Interviewer: The target is a helix-turn-helix domain-containing protein from Pedobacter, and the sequence may be only one domain of it. The binder is an antibody Fv.
Target: MGEEMHYQLISERIRLKRIQLEITQEKMAAELKISISTYSKNEKNAKDIPLERFFHIAQLLDFPVEEIISQ
Starting heavy and light chains: VH: QVQLQESGPGLVKPSETLSLTCTVSGGSINRRSLSWIRQPPGKGLEWIGYILNSTRTYYNPSLKSRVTISVDTAKNQFSLNLNSVTAADTAVYYCARGTYKKKKKKGTIQRKRVWGQGTPVTVSS VL: DIVMTQSPLSLPVTPGEPASMSCRSSQSLLDSDGINFLDWYLQKPGQSPQLLIYLGSYRASGVSDRFSGSGSGTNFTLKISRVEAEDVGVYYCMQIMQDPRTFGPGTKVDIK

In silico complex, binder last:
Amino acid sequence: MGEEMHYQLISERIRLKRIQLEITQEKMAAELKISISTYSKNEKNAKDIPLERFFHIAQLLDFPVEEIISQ
Amino acid sequence: QVQLQESGPGLVKPSETLSLTCTVSGGSINRRSLSWIRQPPGKGLEWIGYILNSTRTYYNPSLKSRVTISVDTAKNQFSLNLNSVTAADTAVYYCARGTYKKKKKKGTIQRKRVWGQGTPVTVSS
Amino acid sequence: DIVMTQSPLSLPVTPGEPASMSCRSSQSLLDSDGINFLDWYLQKPGQSPQLLIYLGSYRASGVSDRFSGSGSGTNFTLKISRVEAEDVGVYYCMQIMQDPRTFGPGTKVDIK
Repeated sequence: MGEEMHYQLISERIRLKRIQLEITQEKMAAELKISISTYSKNEKNAKDIPLERFFHIAQLLDFPVEEIISQ
Repeated sequence: QVQLQESGPGLVKPSETLSLTCTVSGGSINRRSLSWIRQPPGKGLEWIGYILNSTRTYYNPSLKSRVTISVDTAKNQFSLNLNSVTAADTAVYYCARGTYKKKKKKGTIQRKRVWGQGTPVTVSS
Repeated sequence: DIVMTQSPLSLPVTPGEPASMSCRSSQSLLDSDGINFLDWYLQKPGQSPQLLIYLGSYRASGVSDRFSGSGSGTNFTLKISRVEAEDVGVYYCMQIMQDPRTFGPGTKVDIK
């Protein structure tokens, strides 16, 4: 229960930061070299993001991992 | 309040480099979308490019070979260099800083974008 | 590049009456997150542009509720419910869906 809410918080943080930077999901997918569908699913379900991709997302957004995962 | 001010020469000779600086006060430039836009006399707006998070640059392809946008975080400034200018580069040049303000209601974001007042640049012999 | 068009290019208005203008894009501005990456700006005479509406329909901070944005995908509308003298200027739409970001040609609003 707490873990699932934490992943939802992570997903929301990634989404809001992306929007704040004026980046579309299409642009994120292109930078990560994955399909738009895959990126969209990952952003909504952060628990399913492969670890290497998670760090790449954080780097693209210049969003410190510590801030993304903090409770 | 966040304020942006463009500075640089108003007259540049053809074939030379146009160099402009945007000084930001009342807010940080870190982790922001920082843009340059121009408006030729009597015409509409043209996006030149932007820099994200002081590191990633995106330029209008029509200008990409001639344009550089850079950041000096210590001075809270960002800059535009446009090489090899011609009369077609005569315009008012604007800098802009994007951000979102979190509203009182949780989970909502309100976009704020602040523009400088603009600085006219003429390219002439 | 995404081509933006606006109509009308010139819009004479009468204070106290409603006004409406449109913006169209050559490609959809709706991303897979269901967000329309379109902004509206007003450039008053002698001033820099100011943000009115972002992401298709949200009013920017300090913007009167007389302004509303609507539409989705490729077709967007800006409405002024009751025109005032200070609304004079050029209204630009701008897409941020795809780089390069592009502006429409503007709708010039003048008092009749």
Where does the antibody sit?

Designer: On a helix from L16 to L21, the short turn E22-I23-T24, and the start of the next helix, Q25 to E31. I36, S40, L60 and D62 lie at the edges. The surface mixes greasy side chains (L16, I19, L21, I23) with charged ones: K17, R18 and K27 are positive, E22, E26, E31 and D62 negative. Both the structures and the verdicts here are computed; nothing has been measured.

Interviewer: The first candidate is heavy R31A + R56K + R111L. How does it stack up against the working design on binding?

Designer: In the working design, R31 in CDR-H1 packs against P64 and forms a salt bridge with E67. R56 in CDR-H2 rests on L60, and R111 in CDR-H3 packs on E22 and pairs with its charge. The candidate is predicted to fall behind, so the working design stays. A31 and L111 keep only faint contacts, while K56 gains a salt bridge with E31. The likely reason is lost charge pairing at 31 and 111, though the three mutations can't be separated.

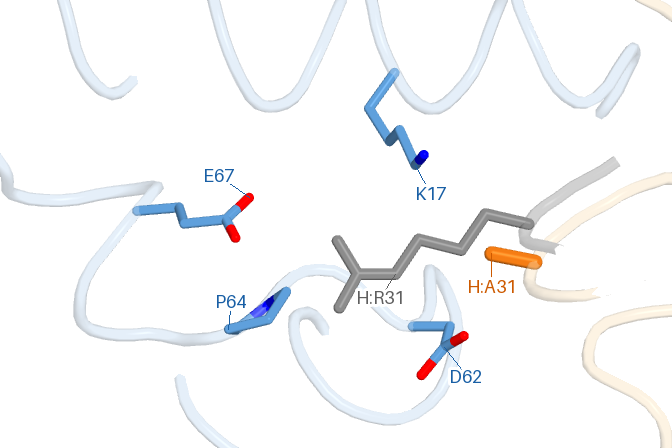
Heavy R31A, with target residues K17, D62, P64 and E67; the old side chain is gray, the new one orange and the target blue. In every panel, a dashed line is a polar contact in that particular model; only those that persist from model to model count as bonds in the text.

Interviewer: I'm deciding whether to order heavy R32E + R113V. Does it bind better or worse than the working design?

Designer: R32 in CDR-H1 only grazes Q20, but R113 in CDR-H3 holds a salt bridge with E22. The prediction is worse, and neither mutation is kept. E32 and V113 make no lasting contact with the target, and the neighboring heavy R31 loses its salt bridge with E67. Valine has no charge to offer E22, which probably contributes.

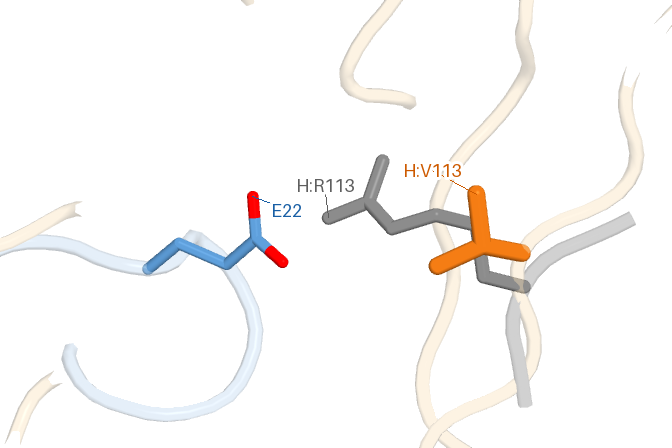
Heavy R113V beside target residue E22.

Interviewer: Next, heavy T99G + light F37R. Does that do anything to binding at all?

Designer: T99 in CDR-H3 touches nothing steadily. Light F37 in CDR-L1 packs on I23 and T24. Yes, the pair is predicted to strengthen binding, and both mutations enter the working design. The contacts don't plainly explain it: R37 ends up near R18, a like charge, and G99 adds little. Elsewhere, heavy K102 now packs on L16, and the side chain of light D31 bonds to the backbone of E26. Against that, heavy Y100 loses its hydrogen bond to the backbone of I19. Neither mutation can be credited alone.

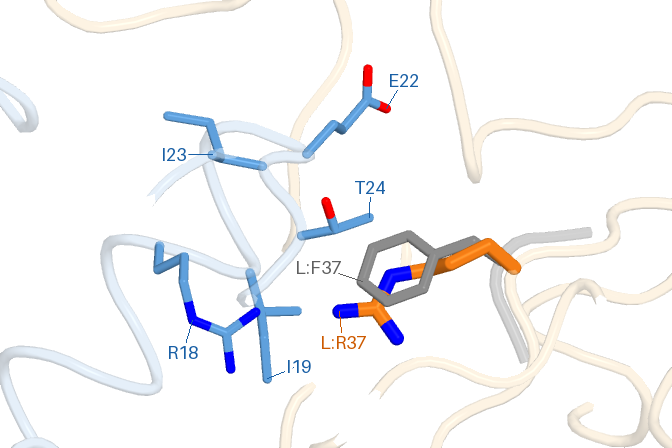
Light F37R, with target residues R18, I19, E22, I23 and T24.

Interviewer: Explain what heavy I109L + light S32D does to binding.

Designer: I109 in CDR-H3 packs on I19, and light S32 in CDR-L1 hydrogen-bonds to Q25. The candidate is predicted to impair binding badly, so it is dropped. L109 shifts to L16, and D32 packs on I36 instead of bonding to Q25. Light D33 also loses its backbone hydrogen bond to Q25. Losing that polar grip on Q25 is a plausible cause, but the leucine may share the blame.

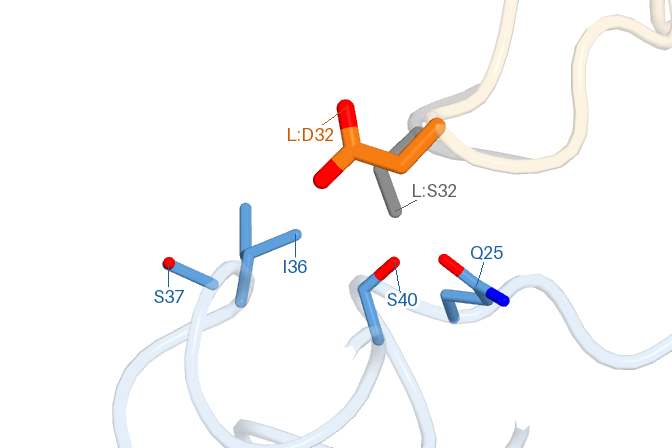
Light S32D, with target residues Q25, I36, S37 and S40.

Interviewer: Does heavy L52I + Y58L + light Q98H improve binding to the target?

Designer: L52 in CDR-H2 packs on L21 and I23, and Y58, in the same loop, lies on K27. Light Q98 in CDR-L3 just brushes E26. No, the prediction is roughly neutral, and the working design is unchanged. I52, L58 and H98 all touch the same residues, but lightly. These seem to be contacts the interface can afford to loosen.

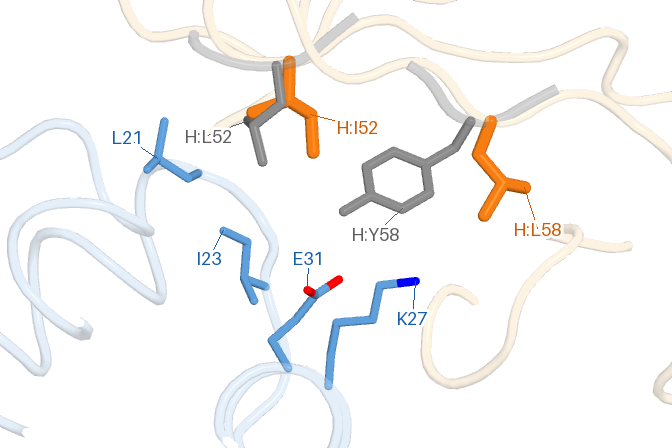
Heavy L52I and Y58L, with target residues L21, I23, K27 and E31.

Interviewer: Weaker or stronger: the binder with heavy L52I + light D99L?

Designer: L52 is the same residue as before, on L21 and I23. Light D99 in CDR-L3 forms a salt bridge with K27. Weaker, by prediction, so this one is set aside. I52 again touches lightly, and L99 reaches nothing on the target. Since L52I also sits in the previous, neutral candidate, suspicion falls on D99L, which gives up a charge pair. That is an inference, because the companions differ.

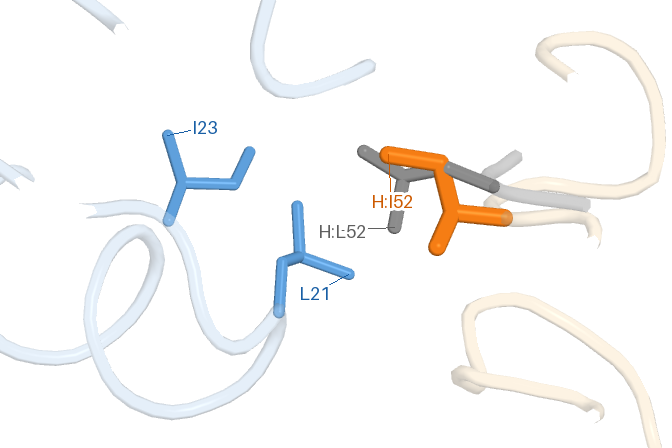
Heavy L52I, with target residues L21 and I23.

Interviewer: And heavy S33Y + Y100V + G107E, how does that compare with the working design?

Designer: S33 in CDR-H1 hydrogen-bonds to E22. In CDR-H3, Y100 packs on I19 and Q20, and G107 skims E12 and R15. The candidate is predicted to be roughly level, so nothing changes. Y33 packs on E22, V100 covers the same two residues as the tyrosine, and E107 sits near the like charge of E12. Light D99 loses its salt bridge with K27 here too, without a predicted net cost. At 100, a smaller greasy side chain apparently does a similar job.

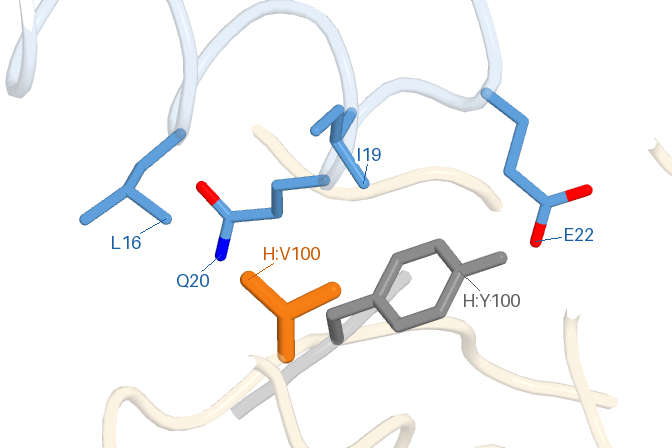
Heavy Y100V, with target residues L16, I19, Q20 and E22.

Interviewer: Suppose I'm choosing whether to order heavy R31D + light I96K. Better or worse than the working design?

Designer: Heavy R31 packs on P64 and pairs with E67, but it also sits near K17, a like charge. Light I96 in CDR-L3 barely meets T24. Better, the prediction says, and both mutations are carried forward. D31 forms a salt bridge with K17, and its backbone hydrogen-bonds to Q20. K96 forms a salt bridge with E22. Each new charge faces its opposite, which likely helps, though the shares are unknown.

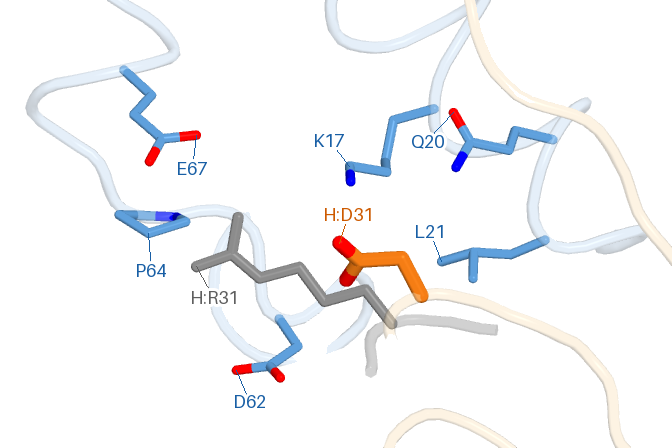
Heavy R31D, with target residues K17, Q20, L21, D62, P64 and E67.

Interviewer: Does heavy D31G + K112Q + light R37Y do anything to binding?

Designer: D31 now holds K17 and Q20, K112 in CDR-H3 has no steady contact, and light R37 sits near R18. Yes, it is predicted to weaken binding severely, and the working design stands. G31 hardly meets the target, and Q112 remains idle. Y37 looks good locally, with a hydrogen bond to R18 and packing on T24, yet light D31 loses its salt bridge with R18. Glycine has no side chain to engage K17, so there are at least two suspects.

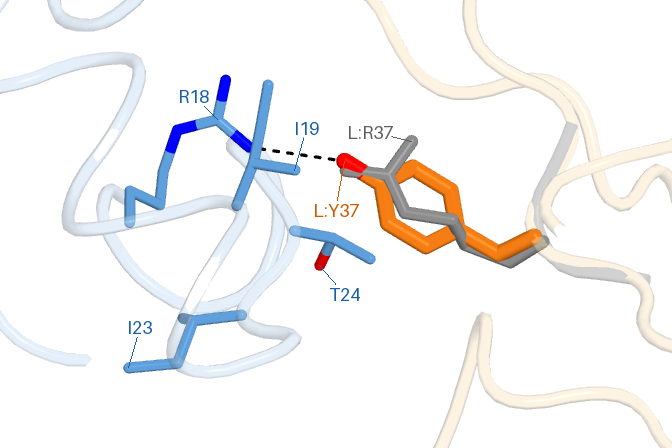
Light R37Y, with target residues R18, I19, I23 and T24.

Interviewer: Explain what heavy D31S + light K96L does.

Designer: It takes away both recent charges: D31, paired with K17, and K96, paired with E22. Binding is predicted to stay about the same, so the working design is kept. S31 still hydrogen-bonds to K17, while L96 touches E22 and T24 only lightly. A small polar side chain at heavy 31 may be enough for K17, and neither salt bridge looks indispensable.

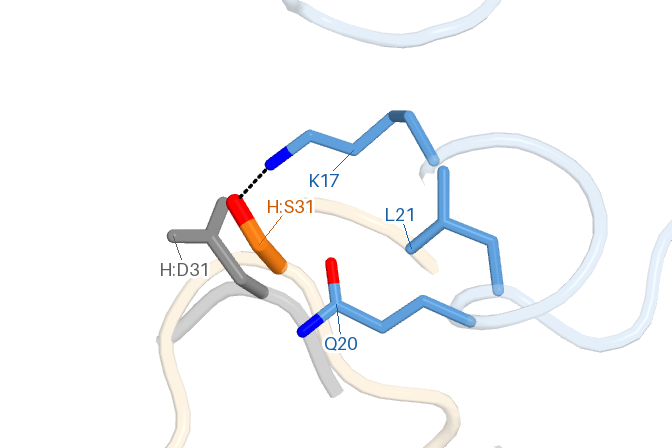
Heavy D31S, with target residues K17, Q20 and L21.

Interviewer: Does heavy Y100F + light D31E + R37S improve binding?

Designer: Heavy Y100 packs on I19 and Q20. Light D31 pairs with R18, packs on T24 and Q25, and its side chain bonds to the backbone of Q25 and E26. Light R37 is near R18. No, it is predicted to make binding far worse, and it is discarded. The model can't place this binder reliably, so there are no new contacts to interpret. Glutamate keeps the charge of D31 but is longer, which may disturb a crowded spot; that remains a guess among three changes.

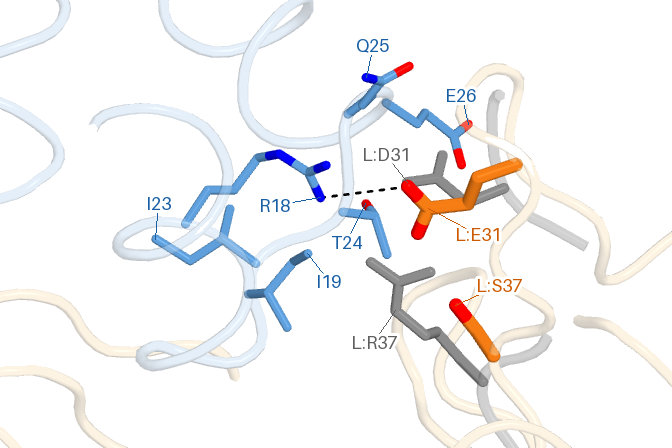
Light D31E and R37S, with target residues R18, I19, I23, T24, Q25 and E26.

Interviewer: Weaker or stronger: heavy N30R + S33V + L52I?

Designer: N30 in CDR-H1 has no steady contact, S33 touches L21 and E22 lightly, and L52 packs on I23. Stronger, by prediction, and all three join the working design. V33 packs on L21 and E22, I52 packs on L21, and R30 just reaches D62. Heavy N53 gains a hydrogen bond to D62, while light D99 loses its salt bridge with K27. More greasy contact around L21 is the likeliest benefit, but it belongs to the group.

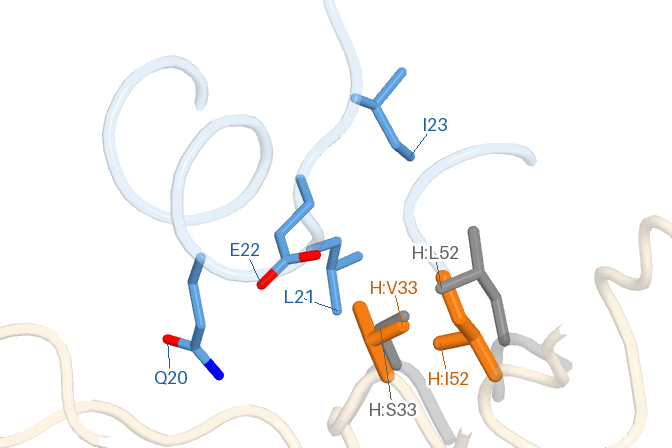
Heavy S33V and L52I, with target residues Q20, L21, E22 and I23.

Interviewer: How does heavy R30G + R113Y measure up to that?

Designer: R30 only grazes D62, and R113 holds its salt bridge with E22. The two designs are predicted to be about level, so the working design stays. G30 touches nothing, but Y113 hydrogen-bonds to E22 and packs on it. Tyrosine can replace a charge pair with a polar contact, which valine at this position couldn't.

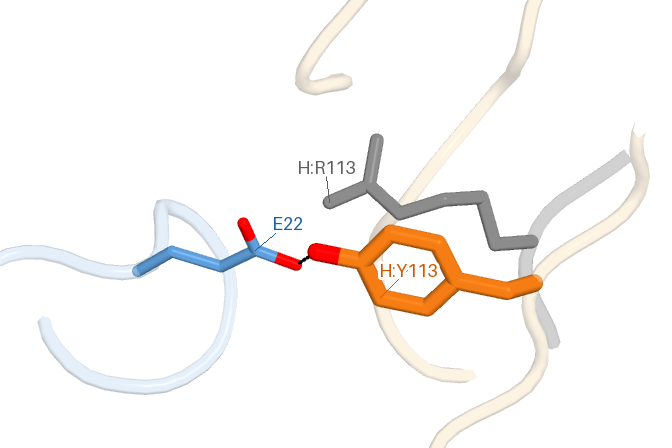
Heavy R113Y beside target residue E22.

Interviewer: Would you expect light R37Y + K96I to bind better or worse than the working design?

Designer: R37 sits near R18, and K96 pairs with E22. Worse, according to the prediction, and neither is adopted. Y37 again bonds to R18 and packs on T24, and light D31 again loses its salt bridge with R18. I96 only skims E22 and T24. The lost D31 pairing is a reasonable suspect, since it accompanies both tyrosine candidates.

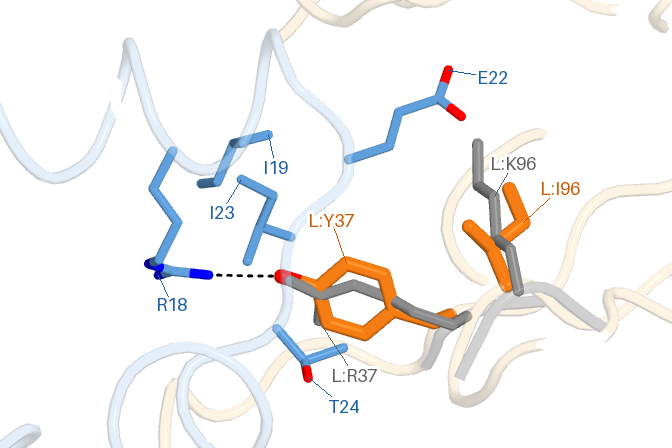
Light R37Y and K96I, with target residues R18, I19, E22, I23 and T24.

Interviewer: Does heavy T55N + Y100Q do anything to binding?

Designer: T55 in CDR-H2 lightly touches D62, and Y100 now packs on Q20 alone. Not really; it is predicted to be neutral, and the working design is retained. N55 behaves like the threonine, and Q100 makes a thinner contact with Q20. Heavy D31 packs on K17, while light I35 loses I19. Position 100 seems to carry little of the load.

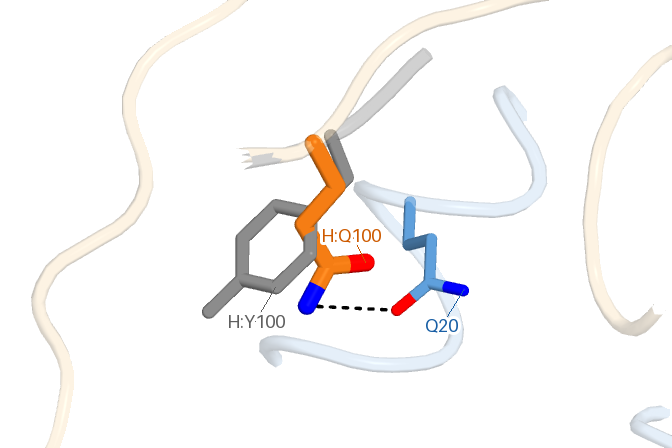
Heavy Y100Q beside target residue Q20.

Interviewer: So which design ends up best?

Designer: The one from the heavy N30R + S33V + L52I candidate, which also carries heavy T99G and R31D and light F37R and I96K. It is predicted to be far better than the start, with a confidently modelled interface.
Final heavy and light chains: VH: QVQLQESGPGLVKPSETLSLTCTVSGGSIRDRVLSWIRQPPGKGLEWIGYIINSTRTYYNPSLKSRVTISVDTAKNQFSLNLNSVTAADTAVYYCARGGYKKKKKKGTIQRKRVWGQGTPVTVSS VL: DIVMTQSPLSLPVTPGEPASMSCRSSQSLLDSDGINRLDWYLQKPGQSPQLLIYLGSYRASGVSDRFSGSGSGTNFTLKISRVEAEDVGVYYCMQKMQDPRTFGPGTKVDIK

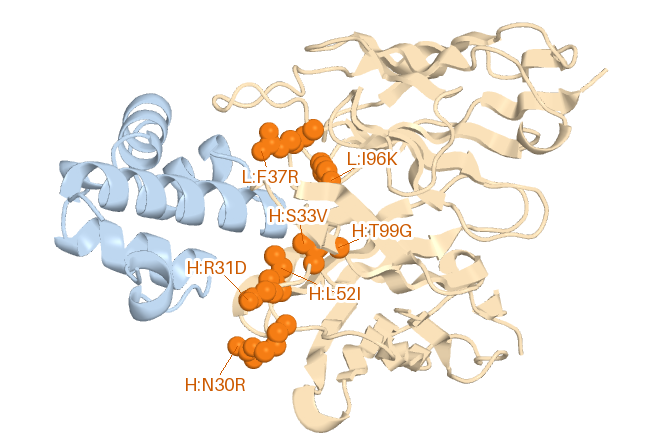
The whole final complex, target pale blue and binder pale orange, with the side chains that differ from the start as orange spheres.

Interviewer: What does this target want from a binder?

Designer: The predictions favor matching its charges around a greasy core. E22 is the hub: heavy R111 and R113 and light K96 and R101 all pair with it in the final model. At heavy 113, arginine or tyrosine is favored over valine. Light 96 is more forgiving, since leucine came out level alongside D31S.

On the other side, light D31 and D33 answer R18, and light S32 holds Q25. Keep that cluster acidic and polar. The candidates that altered S32 or D31 fared far worse, though each had companions. At light 37, arginine is favored, even though its nearness to R18 doesn't explain why; every candidate replacing it with tyrosine or serine lost ground.

At heavy 31, aspartate or serine suits K17, while alanine and glycine appeared only in losing groups. Near L21 and I23, small branched greasy side chains such as V33 and I52 are favored, as part of a winning group. I109 covers L16 and I19, and the one candidate with leucine there did badly.

Heavy 100 tolerates valine or glutamine, and heavy 30 tolerates glycine, so those positions offer freedom. What to avoid is leaving E22 or R18 without a partner, and judging a mutation by its own new contacts alone: Y37 gains some, yet both designs containing it are predicted to be weaker.